Researcher: The target is arsenate reductase from Legionella: MQKITIYHNPRCSKSRKALELLQNKGISPVIIEYLKTPLDMEQLKVLRAHFALKDFVRVNESIFKELGLSLDNEKGVLQAMLKEPILMQRPIITFKNKAVIGRPPEKVLELLD

The starting design is an 84-residue minibinder: MSERERAERRAERVLRILERSFDLDQEDKEELKRIIVELIMNPENAEKYIKELIKNFGPMFTDYKLSLLSPEFARIFYRLLKQQ

The predicted pose of the binder on its target:
Amino acid sequence: MQKITIYHNPRCSKSRKALELLQNKGISPVIIEYLKTPLDMEQLKVLRAHFALKDFVRVNESIFKELGLSLDNEKGVLQAMLKEPILMQRPIITFKNKAVIGRPPEKVLELLD
Amino acid sequence: MSERERAERRAERVLRILERSFDLDQEDKEELKRIIVELIMNPENAEKYIKELIKNFGPMFTDYKLSLLSPEFARIFYRLLKQQ
Repeated sequence: MQKITIYHNPRCSKSRKALELLQNKGISPVIIEYLKTPLDMEQLKVLRAHFALKDFVRVNESIFKELGLSLDNEKGVLQAMLKEPILMQRPIITFKNKAVIGRPPEKVLELLD
Repeated sequence: MSERERAERRAERVLRILERSFDLDQEDKEELKRIIVELIMNPENAEKYIKELIKNFGPMFTDYKLSLLSPEFARIFYRLLKQQ
């Protein structure tokens, strides 16, 4: 049986709610705490491919501005994300060939269709 | 100072406390502030706004944050949690 994976930040309320919604459906997803066990570039590119860059990175947060990043420089954004995984939008949930960003958390349920 | 301005200052104080333990985006902070201000300003509809907090931010409030605003809001929160 194929497994649902959640890229999880336990300090993020929407990430916690998305996990709760899956568990309330009787699902035990694979949980990846990407801030503790950072993704490599290959893994980031796999996730990146599912979303527009502006949705994949936390563009509205001070860290994006503080690092001088631009959406015009995807390579620079991904390289910064290797060093600063907090830049990645969360939660990301994957199942089969589909992925969603759980913002709002209820989007996780779209994977179950 | 207006009643709304007082409510906004109370909401901002709760937000500062939450930020010590949680990673809040600007969107999260704006949404949280709105809900808390409306809760303070409309206590007759407290259940509605506390349900919104539970829906979007529930895991964050399991450790007494609402009692900073009012013991009554904390009691409603725990009652609604038992109903889930």

Where is the site?

Modeller: It spans the target's helical residues Ser13, Lys14, Arg16, Lys17, Glu20, Ile86, Pro105 and Glu106, and its loop residues Asn9, Arg11, Cys12, Arg58, Asn60, Glu61, Gln89, Arg90, Arg103 and Pro104. All structures and outcomes here come from computed predictions, not measurements.

Researcher: Each step edits the best binder so far, the baseline. Would D25N, in a loop, count as affinity-maturing?

Modeller: The starting design has no reliable placement on the target, so Asp25 has no known partners. No, the edit erodes predicted affinity. The variant is just as unsettled, so contacts cannot say why.

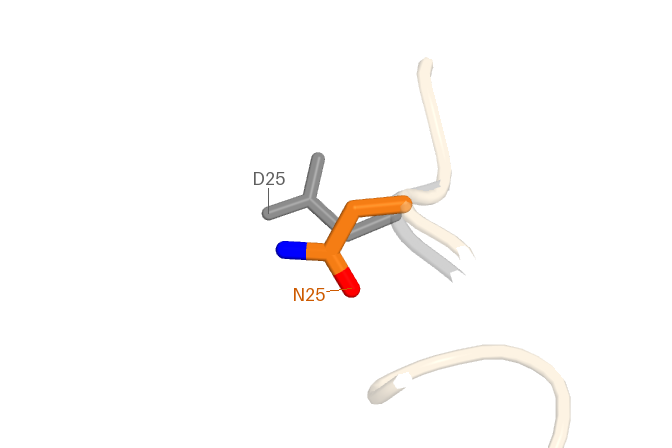
D25N, with the old binder overlaid on the new pose, the old side chain gray and the new orange; target residues, otherwise blue, are too distant to draw. Each close-up shows one of several predicted models, with close polar atoms joined by dashes; the text goes by what most predictions agree on, which may be fewer bonds.

Researcher: How does the M60F variant, edited in helix 4, bind compared with the baseline?

Modeller: Met60 has no assignable contacts either. The variant is predicted to bind much as the baseline does, and its docking stays uncertain.

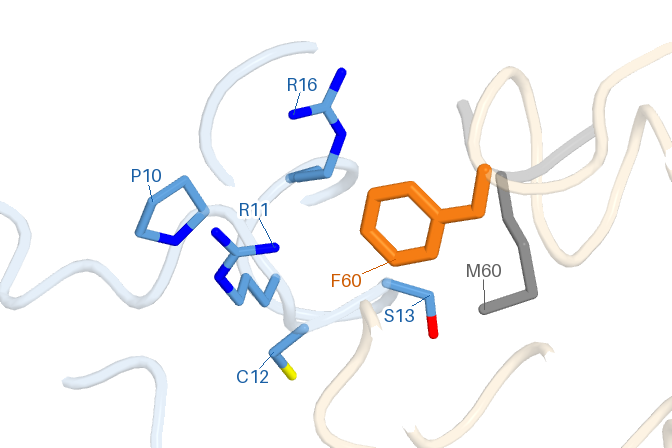
M60F, with target residues Pro10, Arg11, Cys12, Ser13 and Arg16.

Researcher: What happens to affinity when G58D is introduced?

Modeller: Gly58 is a loop residue with no known partners. Predicted affinity rises sharply, and this becomes the baseline. The binder now docks convincingly: Asp58 forms a salt bridge with target Arg16, packs against it and Ser13, and makes a backbone hydrogen bond to Ser13. The acid probably anchors the loop on this basic patch, despite the like charge of target Glu20 nearby.

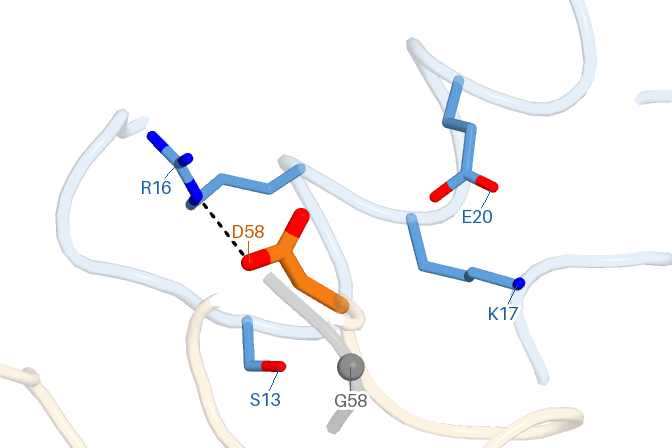
G58D, with target residues Ser13, Arg16, Lys17 and Glu20.

Researcher: Does the S21H/K29E variant hold on more tightly?

Modeller: Ser21, in helix 1, makes a backbone hydrogen bond to target Arg11; Lys29, in helix 2, has no lasting contact. Seemingly not; the modelled grip stays similar. His21 keeps that bond, which needs no particular side chain, and Glu29 finds no partner.

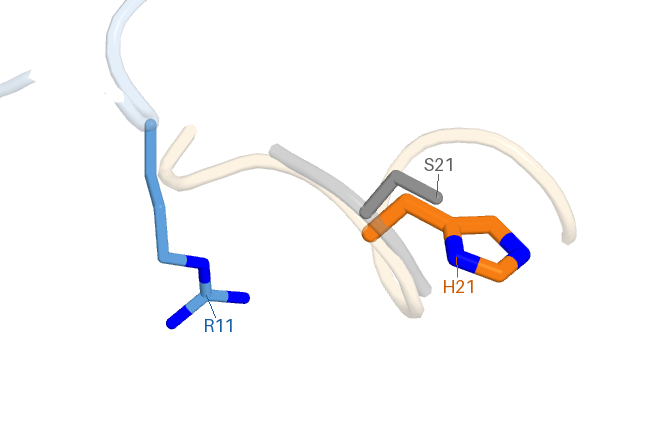
S21H, with target Arg11.

Researcher: Is V37I deleterious to binding?

Modeller: Val37, in helix 2, does not engage the target. No, it is predicted to be neutral. Ile37 also stays clear, so its extra carbon presumably matters little.

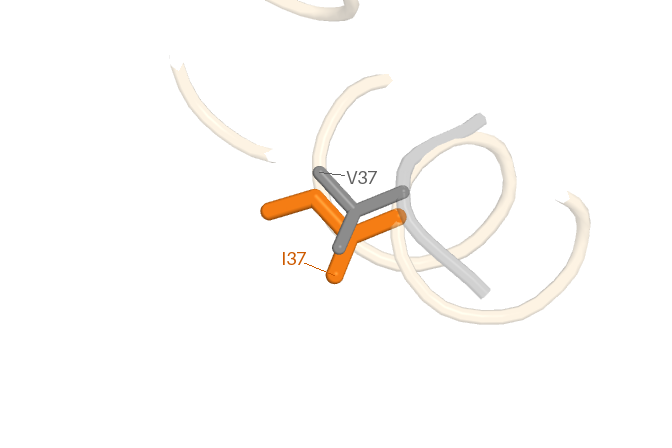
V37I, with no target residue close enough to draw.

Researcher: Can I order N56F without worrying about losing binding?

Modeller: Asn56, in helix 3, grazes target Lys14, Lys17, Pro104, Pro105 and Glu106. No, binding is expected to drop. Phe56 brushes target Ser13 and Arg16 instead. Binder Glu19 gains a backbone hydrogen bond to target Arg11, but binder Asp25, Glu31 and Ile54 lose their links to target Gln89, Lys14 and Lys17, respectively. The bulky ring seems to shift the whole binder.

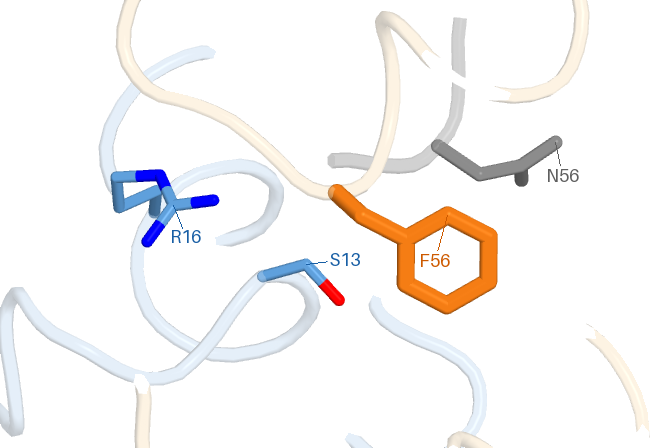
N56F, with the old binder overlaid on the new pose, beside target Ser13 and Arg16.

Researcher: Would S21T/M60F be considered affinity-maturing?

Modeller: Ser21 has its backbone bond to target Arg11, and Met60 now skims target Arg16. Yes, the pair matures predicted affinity and is carried forward. Both contacts persist, while binder Asp58 gains a hydrogen bond to target Ser13 and packing against Lys17. The loop may sit better, but neither edit can take the credit, since M60F alone was tried only before the binder had settled.

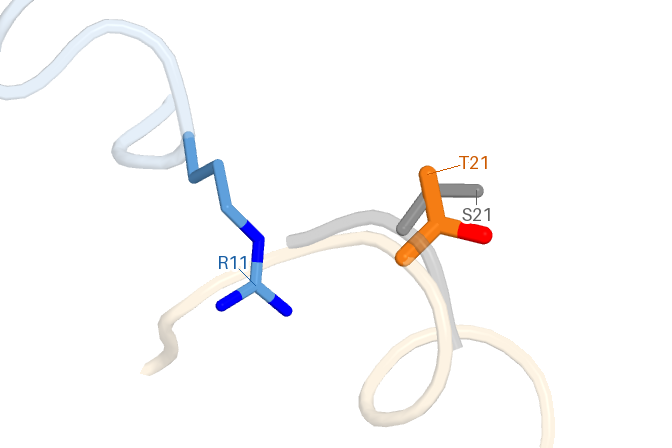
S21T, with target Arg11.

Researcher: Describe how the T62I variant binds relative to that baseline.

Modeller: Thr62, in helix 4, has no stable target contact. The variant is predicted to bind far more weakly. Ile62 has no partner either, but binder Asp58 loses its newly gained contacts, and binder Pro59 comes away from target Glu20. The harm looks indirect, at least in this baseline.

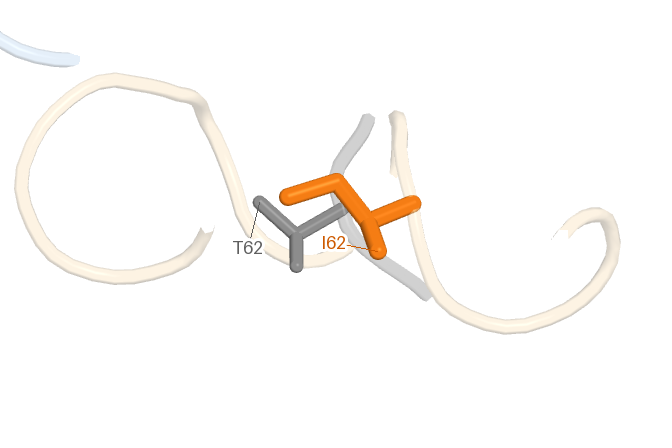
T62I, with no target residue near enough to show.

Researcher: What does F57Y do to affinity?

Modeller: Phe57, in a loop, rests against target Ser13 and Lys14. Computed affinity rises, and the edit joins the baseline. Tyr57 rests against the same residues, so the contacts leave the hydroxyl's benefit unexplained.

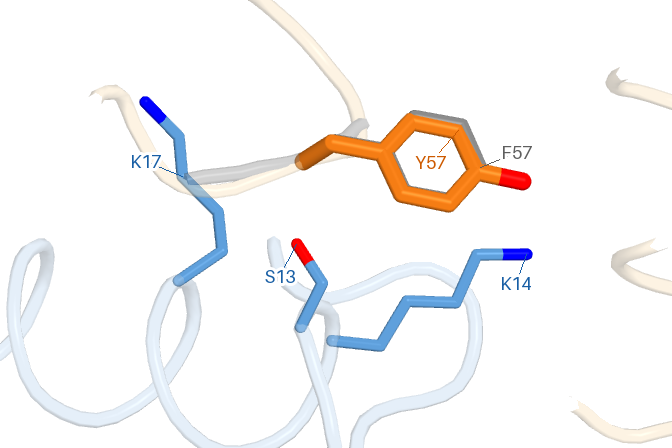
F57Y, with target residues Ser13, Lys14 and Lys17.

Researcher: Does the L24I/E31K variant grip the target more tightly?

Modeller: Loop residue Leu24 lightly touches target Arg58, Glu61 and Arg90; Glu31, in helix 2, forms a salt bridge with target Lys14. Seemingly not; the predicted grip loosens greatly. Lys31 loses the bridge, Ile24 no longer reaches Arg58, and binder Asp25 stops packing against Glu61. Reversing a charge opposite a lysine is a plausible cause, though this step does not separate the edits.

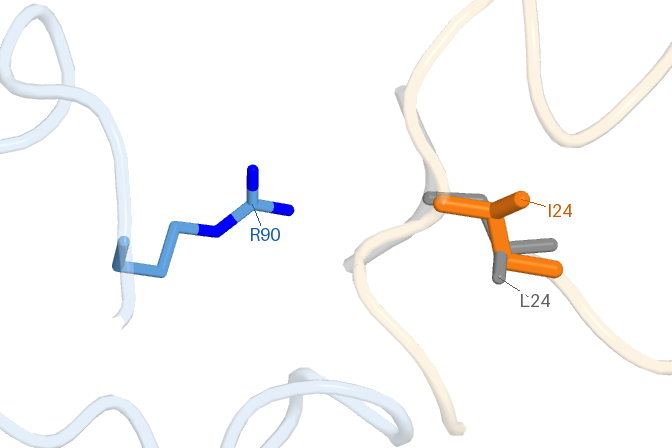
L24I, with target Arg90.

Researcher: Is K65M deleterious?

Modeller: Lys65, in helix 4, makes no persistent contact with the target. No; it is predicted to be advantageous, and it is kept. Met65 makes none either. Removing a positive charge may help against a basic site, but that is conjecture.

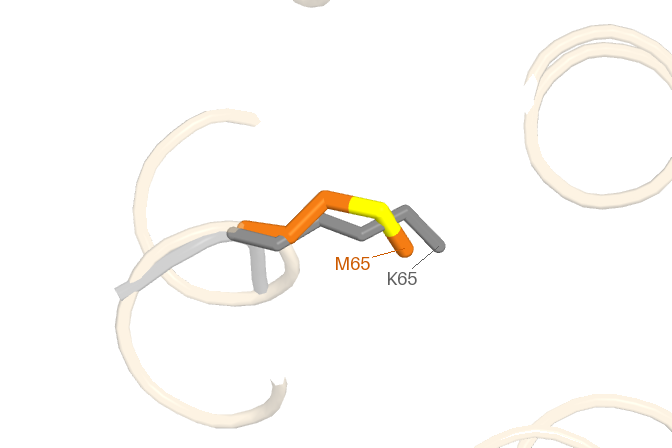
K65M, with no target residue within drawing range.

Researcher: Can I order D58T without risking binding?

Modeller: Asp58 hydrogen-bonds to target Ser13, lies against Arg16 and Lys17, and pairs its charge with Arg16. No, predicted binding drops steeply. Thr58 keeps the packing but loses the salt bridge and hydrogen bonds, and binder Asp25 and Pro59 lose packing against target Arg103 and Glu20. As with glycine here, the missing carboxylate is the likely problem.

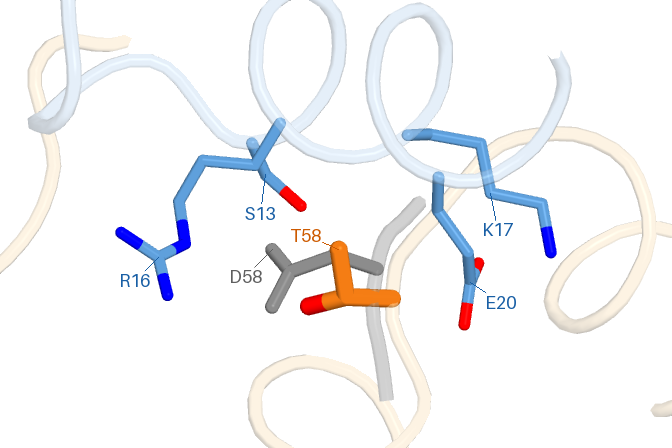
D58T, with target residues Ser13, Arg16, Lys17 and Glu20.

Researcher: Would D25Y mature affinity?

Modeller: Asp25 now forms salt bridges with target Arg58, Arg90 and Arg103 and a hydrogen bond to Gln89, while lying against Glu61. No, the edit severely erodes predicted affinity. Tyr25 leans on target Arg58, Asn60 and Gln89 and hydrogen-bonds to the Asn60 backbone, but the bridges vanish, as does binder Gln26's backbone bond to target Glu61. The arginine cluster apparently needs an acid, which would also fit D25N.

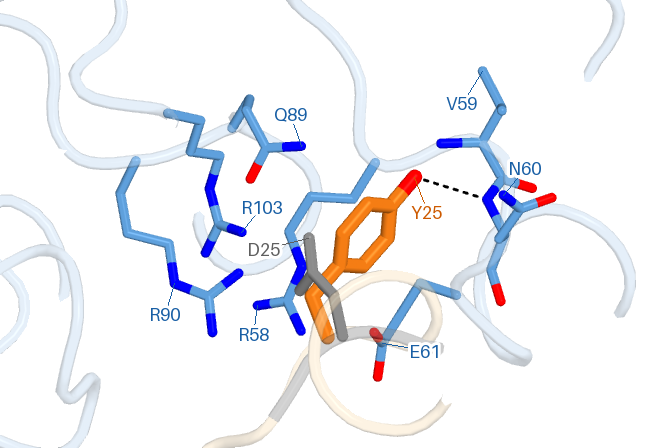
D25Y, with target residues including Arg58, Asn60, Gln89, Arg90 and Arg103.

Researcher: How does the F61L variant compare with the baseline?

Modeller: Phe61, in helix 4, sits against target Ser13. The variant is modelled to bind about equally well. Leu61 keeps that contact, suggesting the aromatic ring is dispensable.

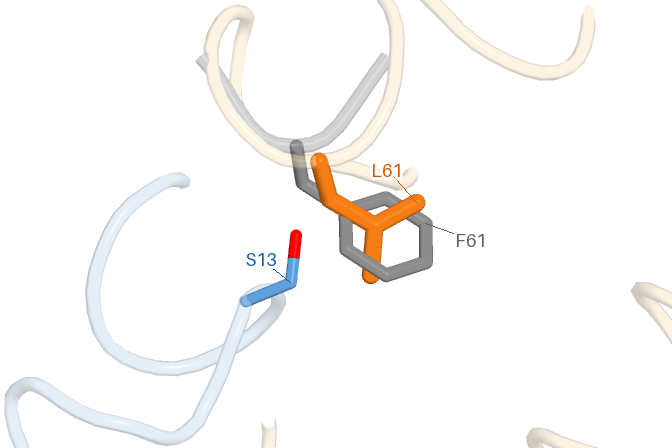
F61L, with target Ser13.

Researcher: What happens to affinity when T62I goes into the current baseline?

Modeller: Thr62 still has no target partner. Predicted affinity holds steady this time. Ile62 remains unengaged, and the neighbouring contacts survive. The baseline has since acquired F57Y and K65M, so the earlier penalty may depend on context, though the contacts do not show how.

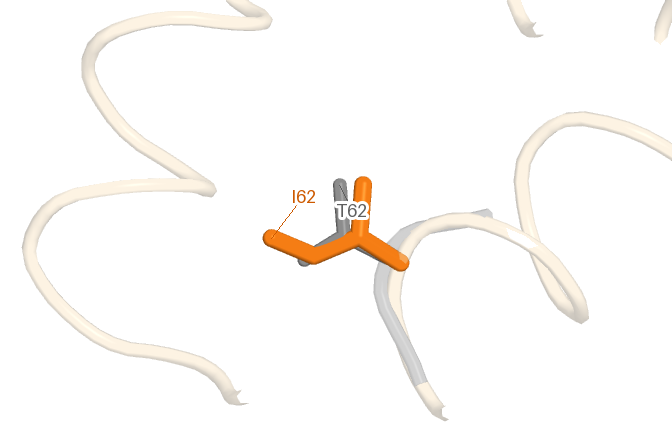
T62I, with no target residue close enough to appear.

Researcher: Does the F60D variant hold on more tightly?

Modeller: Phe60 only grazes target Arg16. Seemingly not; the computed grip stays similar. Asp60 gains a salt bridge with Arg16, while binder Asp58 loses packing against target Lys17. These may cancel, or Arg16 may gain little from another acid.

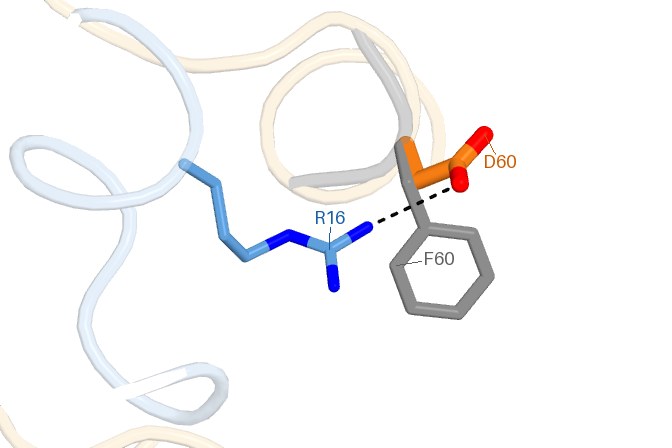
F60D, with target Arg16.

Researcher: Is F22Y harmful to binding?

Modeller: Loop residue Phe22 just brushes target Arg11. No, it is expected to be neutral. Tyr22 is similarly peripheral, and binder Asp58 loses its packing against target Lys17 at no evident cost.

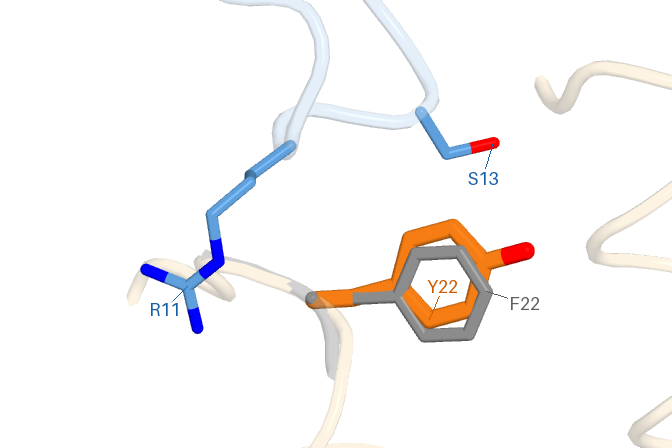
F22Y, with target residues Arg11 and Ser13.

Researcher: Can I order F22I without worrying about binding?

Modeller: The baseline still has Phe22, with its glancing contact to target Arg11. Yes, predicted binding should hold steady. Ile22 skims target Arg11, Ser13 and Arg16, and binder Asp58 again leaves target Lys17. Such light contact probably explains why both replacements are tolerated.

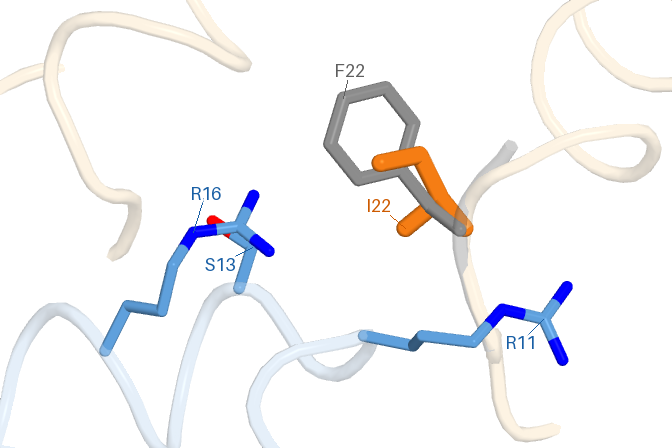
F22I, with target residues Arg11, Ser13 and Arg16.

Researcher: Which design is best overall?

Modeller: The one carrying S21T/F57Y/G58D/M60F/K65M, which has a confidently modelled interface and is predicted to bind far better than the start: MSERERAERRAERVLRILERTFDLDQEDKEELKRIIVELIMNPENAEKYIKELIKNYDPFFTDYMLSLLSPEFARIFYRLLKQQ

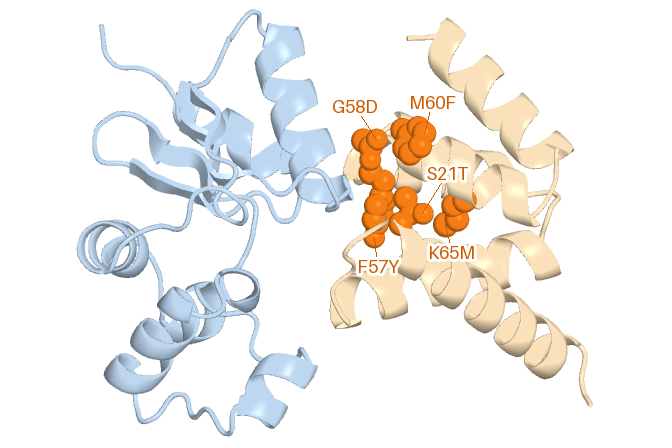
The final complex, with the target pale blue, the binder pale orange and side chains that differ from the start as orange spheres.

Researcher: What does this target want from a binder?

Modeller: The predictions favor well-placed acids facing its basic residues. Binder Asp58 pairs with target Arg16, and binder Asp25 with target Arg58, Arg90 and Arg103; single edits support both. Binder Asp23 bridges to target Arg58 and Arg90, Asp28 to target Lys14 and Arg103, and Glu31 to target Lys14, though none of these was edited alone.

Around those charges, the predictions favor tyrosine over phenylalanine at binder position 57, accept leucine or phenylalanine at 61, and prefer Thr21 with Phe60, plus Met65 outside the interface. Position 22 is tolerant, and an extra acid at 60 adds no clear benefit. They disfavor neutral replacements at 25 or 58, phenylalanine at 56, and probably a positive charge at 31. Even a residue without target contacts, such as binder Thr62, needs rechecking in each new baseline.